The target was a bacterial protein containing a DUF4102 domain, and the binder was an 89-residue minibinder. The site was mostly helical, with one stretch mixing charged and hydrophobic side chains and a second, more hydrophobic patch near the target's C-terminus.

Target sequence: MSMRISPLSETEIESALPCDIPIKMFDGAGLFLQIETSGRKLWRYKYRFEGKEKLLSFGKYPDVSLSDARLMRAEARFLLDKEIDPSSARKKETLIHGATEVKPSVRVVMDGTIEIWKGRSVLRFTQEEATFVNKLLNKLL

Starting binder: DDDDEEGFGGFSKKKLLEAAMLLFFRAMRYAMRRKKGGSVSEEVVRFVERMAEEFKKGTMTDETAEEFARRLEEYFKNSKFFKDLLRKQ

Computed backbone of the complex, before any changes:
Amino acid sequence: MSMRISPLSETEIESALPCDIPIKMFDGAGLFLQIETSGRKLWRYKYRFEGKEKLLSFGKYPDVSLSDARLMRAEARFLLDKEIDPSSARKKETLIHGATEVKPSVRVVMDGTIEIWKGRSVLRFTQEEATFVNKLLNKLL
Amino acid sequence: DDDDEEGFGGFSKKKLLEAAMLLFFRAMRYAMRRKKGGSVSEEVVRFVERMAEEFKKGTMTDETAEEFARRLEEYFKNSKFFKDLLRKQ
């Protein structure tokens, strides 16, 4: 017996027609496709953060495919599990992107912590954590 | 929390894989913004969602983490998306 919220299919999205009012087609877990009266199809992600309901745009279909939108949802959920607001991470990327491509840099803090910077975004690792991540990334790339 | 060491040098392999997942997500978003290599495959999405769910549920073991790392490597090697990203300019 199927549950109410069935994941979307490409067929459903392709065949969806606009109405006199904007409509929403839900993929579940906060992701939906909003179909505007003009026929434009916009990915939206609804979530809660620090007690506030928030809405994040993932872009237009078909430029952003169903699988692309689902991956962006997976990232947003992963960030939320770490108590990081997905909208804040995207704002930082927008600022960096608009200020010309920013070169990542690596530095070692006096306590041995390794910081990886891209613009104003930073990830902090111990040396052992950085070594393991580097080993994993070398296997992946 | 327990002081069990599951990795080398007193830190958990789970935490390292988490950091690698954050780096992976950033790389994927960067590549999608450039629109190189087409869309991410649904298979990759399902794999990543399963991996993230196991992190959330706390079901990730060292064996599971190594399996996820190996499968992620396989997807990267075979992905047109990442082959295009790694292409030199």
């Amino acid at each position: 017996m199927s549950m109410r919220i069935s994941p979307l299919s490409e067929t459903e999205i392709e065949s969806a027609l606009p109405c006199d009012i904007p409509i929403k087609m839900f993929d579940g877990a906060g992701l939906f496709l909003q179909i505007e009266t003009s026929g434009r199809k916009l990915w939206r992600y609804k979530y809660r953060f620090e007690g506030k309901e928030k809405l994040l745009s993932f872009g237009k279909y078909p430029d952003v495919s169903l699988s692309d939108a689902r991956l962006m949802r997976a990232e947003a959920r992963f960030l939320l599990d770490k108590e990081i607001d997905p909208s804040s991470a995207r704002k930082k990327e927008t600022l960096i992107h608009g200020a010309t491509e920013v070169k990542p840099s690596v530095r070692v803090v006096m306590d041995g912590t390794i910081e990886i910077w891209k613009g104003r975004s930073v990830l902090r690792f111990t040396q052992e954590e950085a070594t393991f991540v580097n080993k994993l990334l070398n296997k992946l790339l | 929390d327990d002081d069990d060491e599951e990795g080398f040098g007193g830190f958990s392999k789970k935490k390292l894989l988490e950091a690698a997942m954050l780096l992976f997500f950033r790389a994927m978003r960067y590549a999608m913004r450039r629109k190189k290599g087409g869309s991410v495959s649904e298979e990759v999405v399902r794999f990543v969602e399963r991996m993230a769910e196991e992190f959330k549920k706390g079901t990730m073991t060292d064996e599971t983490a190594e399996e996820f790392a190996r499968r992620l490597e396989e997807y990267f090697k075979n992905s047109k998306f990442f082959k295009d990203l790694l292409r030199k300019q």

All structures here were modeled, so every effect on binding is a prediction, not a measurement. Each variant was compared with the template, the best design up to that point. Swapped residues always belong to the binder, and the partners they touch belong to the target.

## Variant 1: K56H

We began on the binder's second helix, where Lys56 leaned on the target's Asp81 and sat close to the like charge of Arg77. With histidine there, predicted binding strength was lower than for the template. The variant had no reliable pose to inspect. Histidine should have eased the repulsion, but apparently that was not enough.

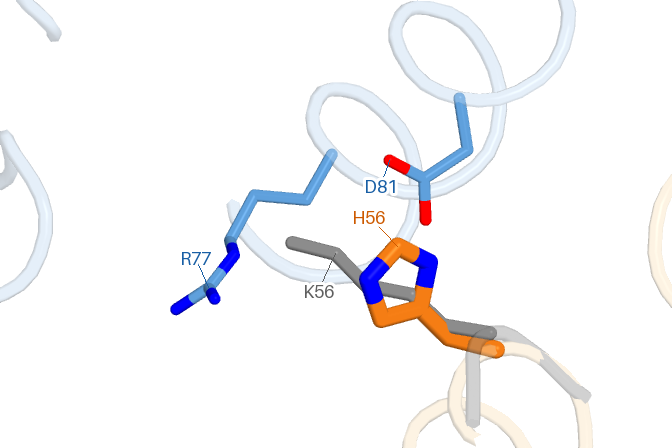
K56H overlaid on the template's pose by Arg77 and Asp81, with the old side chain gray, the new one orange and target residues blue. Throughout, dashed lines are the polar contacts of just the one model drawn; the text counts only contacts that most of the models share.

## Variant 2: K56E

The same lysine, between Arg77 and Asp81, next became glutamate. With K56E present, the binder's hold was predicted to tighten. Glu56 formed a salt bridge with Arg77, and turning repulsion into attraction probably outweighed the hydrogen bonds that the binder's Ser39 and Val40 lost as the pose shifted. This became the template.

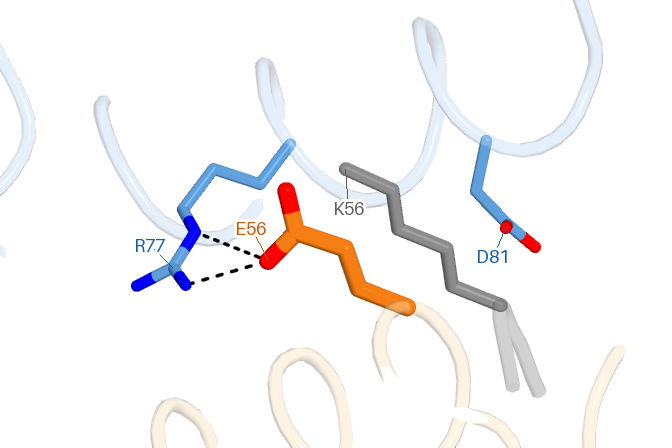
K56E with the target's Arg77 and Asp81.

## Variant 3: G37K

Gly37, in the loop after the binder's first helix, had no steady partner. The lysine variant engaged the target less strongly in the model. Lys37 did hydrogen-bond to the backbone of Pro62, but the binder's Arg29 came away from the target's Met72. Perhaps the loop needed glycine's flexibility.

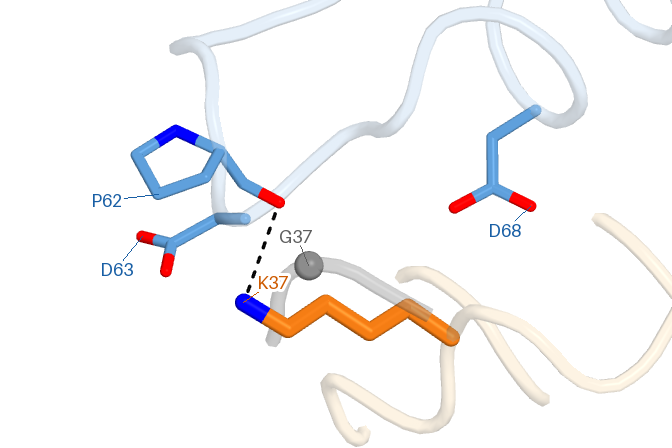
G37K near the target's Pro62, Asp63 and Asp68.

## Variant 4: A27Q

Ala27, on the first helix, also lacked a steady contact. Computed binding strength for A27Q fell below the template's. The glutamine only grazed Leu141, while the pose moved and the binder's Arg29 and Leu86 lost packing against Met72 and Leu137. The binder's Leu16 gained a contact with Glu129, but the extra bulk seemed to disturb more than it added.

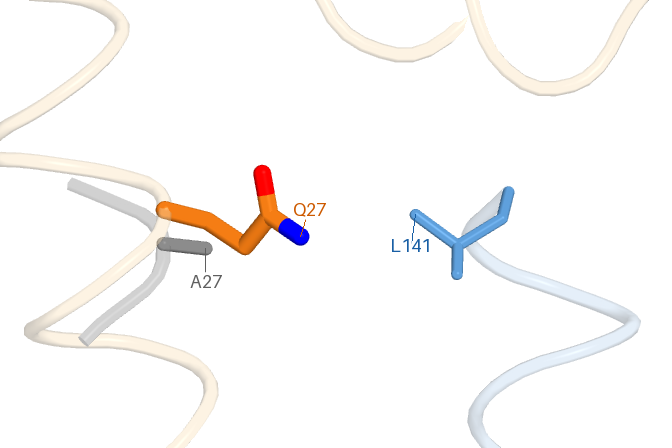
A27Q beside the target's Leu141.

## Variant 5: E56L

Here leucine replaced Glu56, the salt-bridge partner of Arg77. The binder's hold was expected to loosen sharply, and no dependable pose emerged. Leucine cannot pair with arginine. Taken with lysine and histidine, it suggested that this position called for a negative charge, beyond simply being rid of a positive one.

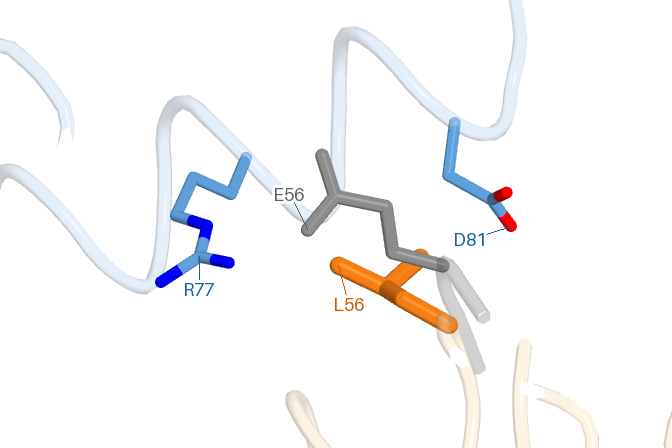
E56L overlaid on the template's pose, with the target's Arg77 and Asp81.

## Variant 6: A52V

One turn earlier on the second helix, Ala52 just brushed Ala74. The A52V variant was predicted to engage the target far more strongly than the template did. Valine nestled against Ala74, Arg77 and Phe78, and the binder's Ser39 and Val40 recovered hydrogen bonds to Ser65 and Ser67, though some packing was lost elsewhere. Two extra methyl groups probably filled a gap that alanine had left open. The new template carried K56E/A52V.

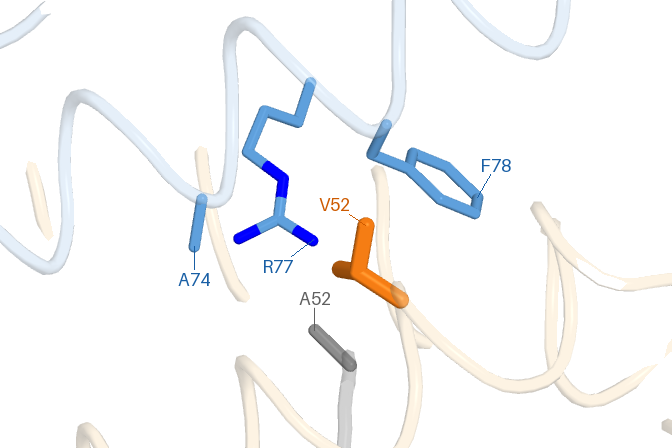
A52V among the target's Ala74, Arg77 and Phe78.

## Variant 7: K35R

Back in the loop, Lys35 made no lasting contact. With arginine, modeled binding strength rose above the template's. Arg35 formed a salt bridge with Asp68 and a hydrogen bond to the backbone of Asp63, although the binder's Ser39 let go of Ser65. The charge was unchanged, so the likely advantage was arginine's broad guanidinium group, which can serve several acceptors at once. K35R joined the template.

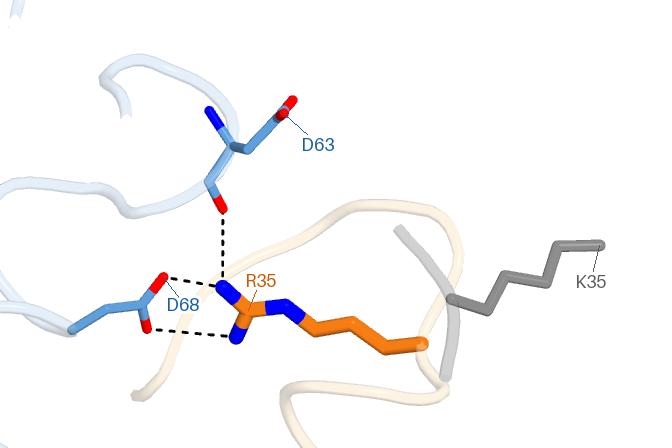
K35R with the target's Asp63 and Asp68.

## Variant 8: L23K

Leu23, on the first helix, rested against Leu137 in the target's C-terminal patch. With lysine in its place, the predicted hold loosened drastically. The model could not place this binder with confidence. Pushing a charge against a hydrophobic surface means stripping away its water, which presumably cost too much.

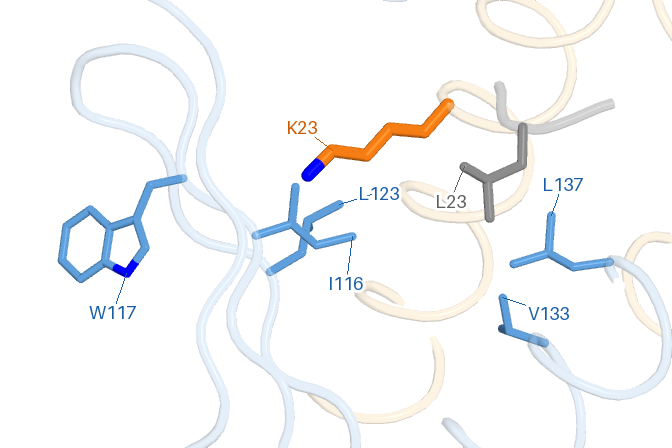
L23K overlaid on the template's pose, near the target's Val133 and Leu137.

## Variant 9: F81V

Phe81, on the binder's fourth helix, had no regular contact with the target. The valine variant engaged about as strongly as the template in the prediction. The pose moved, but valine found no partner either, so the aromatic ring seemed dispensable. The template stayed as it was.

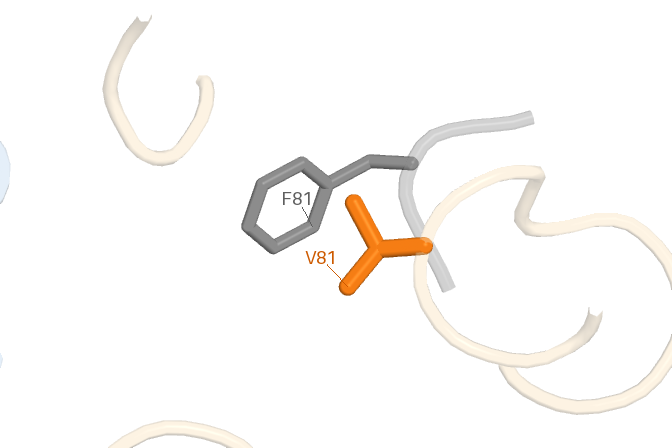
F81V, with no target residue close enough to be drawn.

## Variant 10: M21L

Met21, on the first helix, lay against Phe78. Predicted binding strength for M21L was roughly level with the template's. Leucine kept that contact in a shifted pose, suggesting that either hydrophobic side chain could do the job. Methionine was retained.

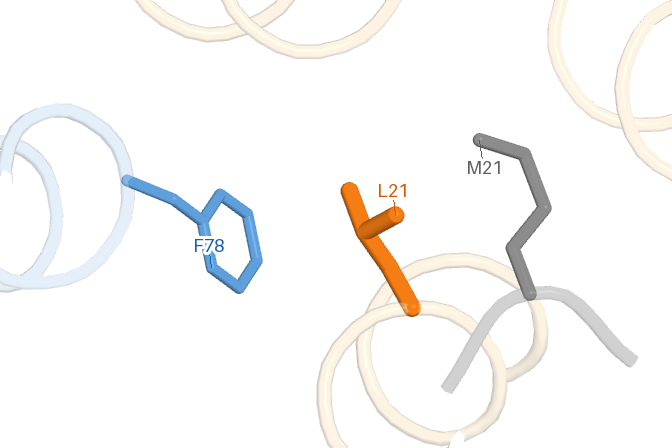
M21L against the target's Phe78.

## Variant 11: G37K

Lysine was tried again at Gly37, which had lacked a steady partner, now on the template carrying K56E/A52V/K35R. The hold was predicted to loosen greatly, and this time there was no trustworthy pose. Lost flexibility could explain both results, and a new positive charge near the binder's Arg35 may have added to the cost.

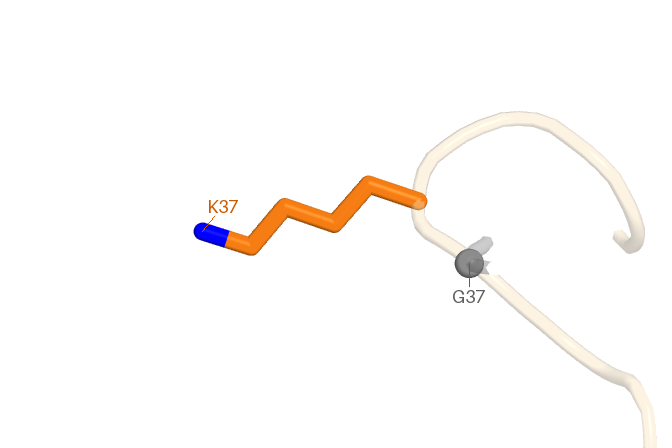
G37K overlaid on the template's pose, with no target residue within drawing range.

## Variant 12: F55R

Phe55, on the second helix, was another partner of Phe78. The F55R variant engaged the target less strongly in the model. Arginine still touched Phe78 and even made a salt bridge with Asp81, but the pose shifted and the binder's Leu23 traded Leu137 for Val133. An ion pair apparently could not make up for the aromatic packing it replaced.

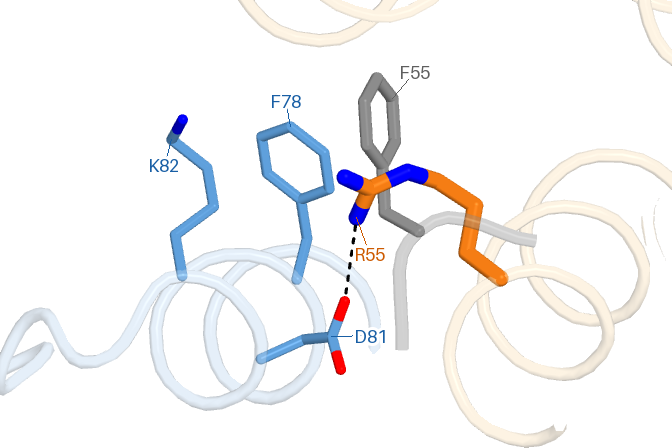
F55R with the target's Phe78, Asp81 and Lys82.

## Variant 13: F25K

Phe25, on the first helix, sat against Ala74, Glu75 and Phe78. With lysine, computed binding strength was far below the template's, and no convincing pose was found. Although Glu75 offered an opposite charge, a thin, flexible chain probably could not stand in for the broad hydrophobic ring.

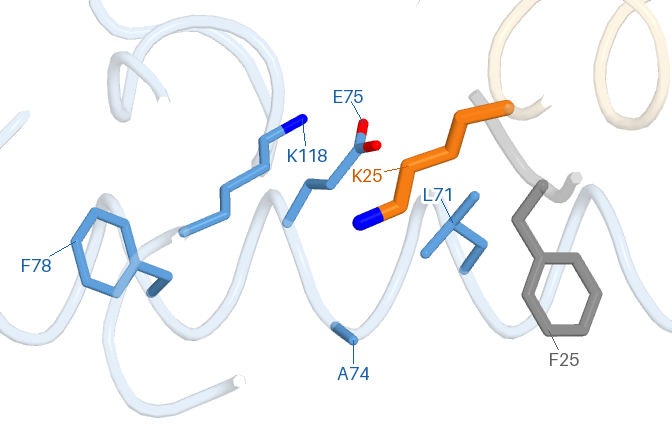
F25K overlaid on the template's pose, by the target's Leu71, Ala74, Glu75 and Phe78.

## Variant 14: E49D

Glu49, on the second helix, formed a salt bridge with Arg73. With the shorter aspartate, the binder's grip was expected to hold about steady. Asp49 paired with Arg77 instead as the pose moved, so this arginine-rich face seemed able to accommodate either acid. The template kept its glutamate.

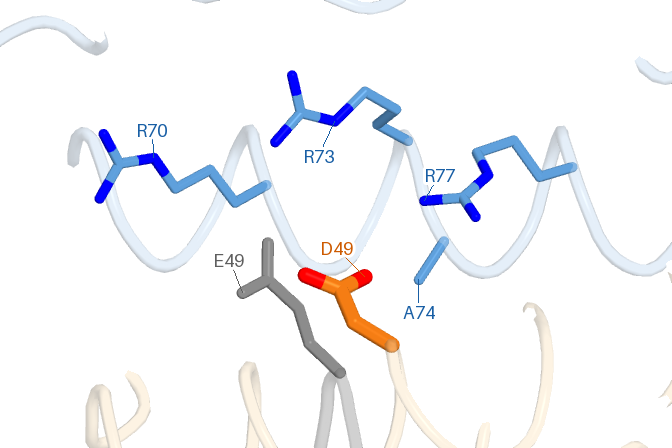
E49D among the target's Arg70, Arg73, Ala74 and Arg77.

## Variant 15: M32R

Met32, late in the first helix, leaned on Asp68. The arginine variant was predicted to engage the target about as strongly as the template did. Arg32 lay against Asp68 and Met72 without forming a salt bridge, and the binder's Val40 lost its backbone hydrogen bond to Asp68. Gain and loss may have canceled, and the swap was not kept.

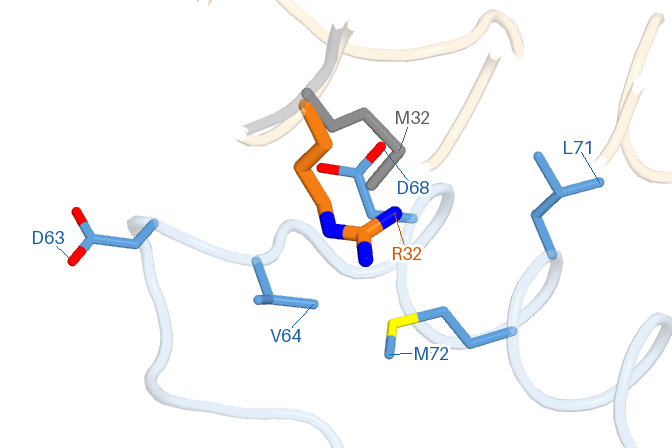
M32R near the target's Asp68, Leu71 and Met72.

## Variant 16: F11L

Phe11, in the binder's N-terminal loop, touched Leu123, Arg124, Phe125 and Glu129. Modeled binding strength for F11L was about level with the template's. Yet leucine kept no steady contact in the shifted pose. The contacts did not explain this, though a flexible loop may contribute less than it appears to. The template was unchanged.

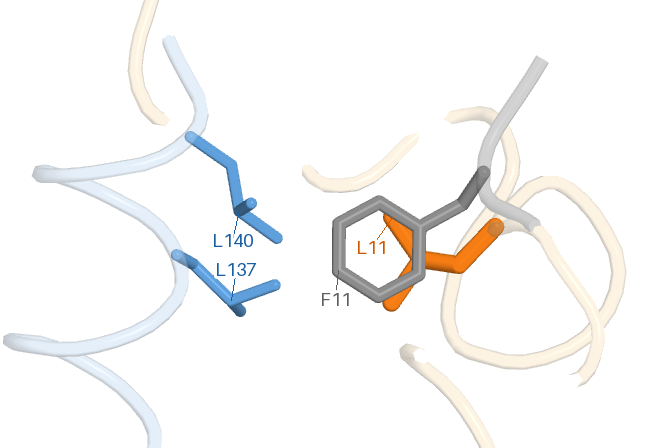
F11L with the target's Leu137 and Leu140.

## Variant 17: F25H

Histidine was tried in place of Phe25, the ring resting on Ala74, Glu75 and Phe78. The predicted hold loosened dramatically, with no reliable pose. Histidine is aromatic, but smaller and more polar. Together with the lysine result, this suggested that the position depended on hydrophobic bulk and that a ring alone would not do.

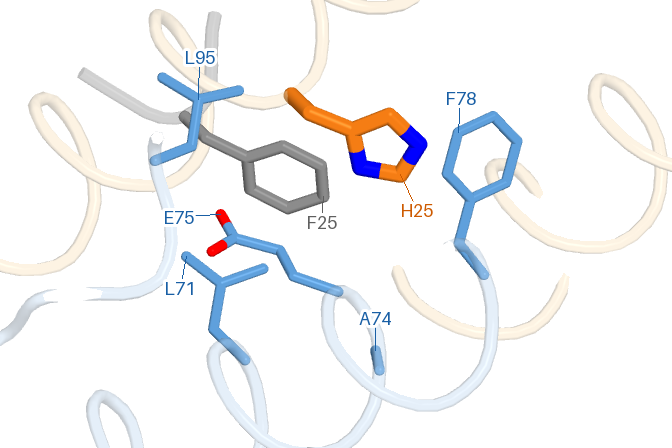
F25H overlaid on the template's pose, by the target's Leu71, Ala74, Glu75 and Phe78.

## The resulting design

The best design was the one reached in variant 7, carrying K35R/A52V/K56E. It was predicted to bind far more strongly than the starting binder, with a confidently modeled interface.

Final binder: DDDDEEGFGGFSKKKLLEAAMLLFFRAMRYAMRRRKGGSVSEEVVRFVERMVEEFEKGTMTDETAEEFARRLEEYFKNSKFFKDLLRKQ

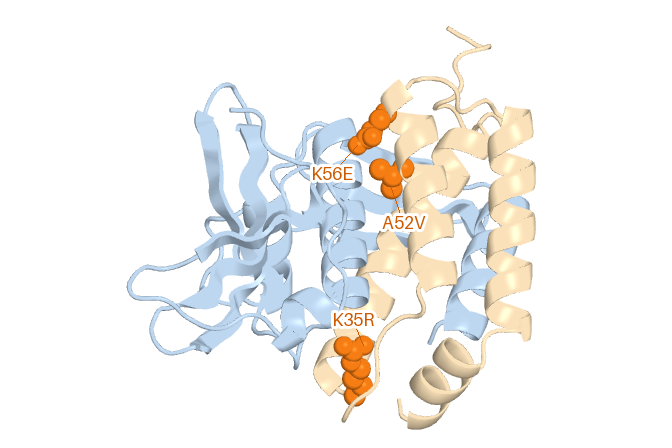
The whole final complex, with the target pale blue, the binder pale orange and the side chains changed from the start as orange spheres.

So what did this target want from a binder? The predictions favored a hydrophobic center around the target's Ala74 and Phe78, supplied by phenylalanine at binder positions 25 and 55, valine at 52, and methionine or leucine at 21. The target's Leu137 was best met by keeping leucine at binder position 23.

Around that center, they favored complementary charges: glutamate at binder position 56 for the target's Arg77, either acid at 49 for the target's arginines, and arginine at 35 for the target's Asp68 and Asp63 backbone. Binder positions 11, 32 and 81 tolerated the swaps tried.

The predictions argued against charged or polar replacements at binder positions 23, 25 and 55, against giving up the acid at 56, and against putting longer side chains in place of the binder's Ala27 and Gly37. An added hydrogen bond or salt bridge did not by itself signal a better design, since what the rest of the interface lost appeared to matter as well.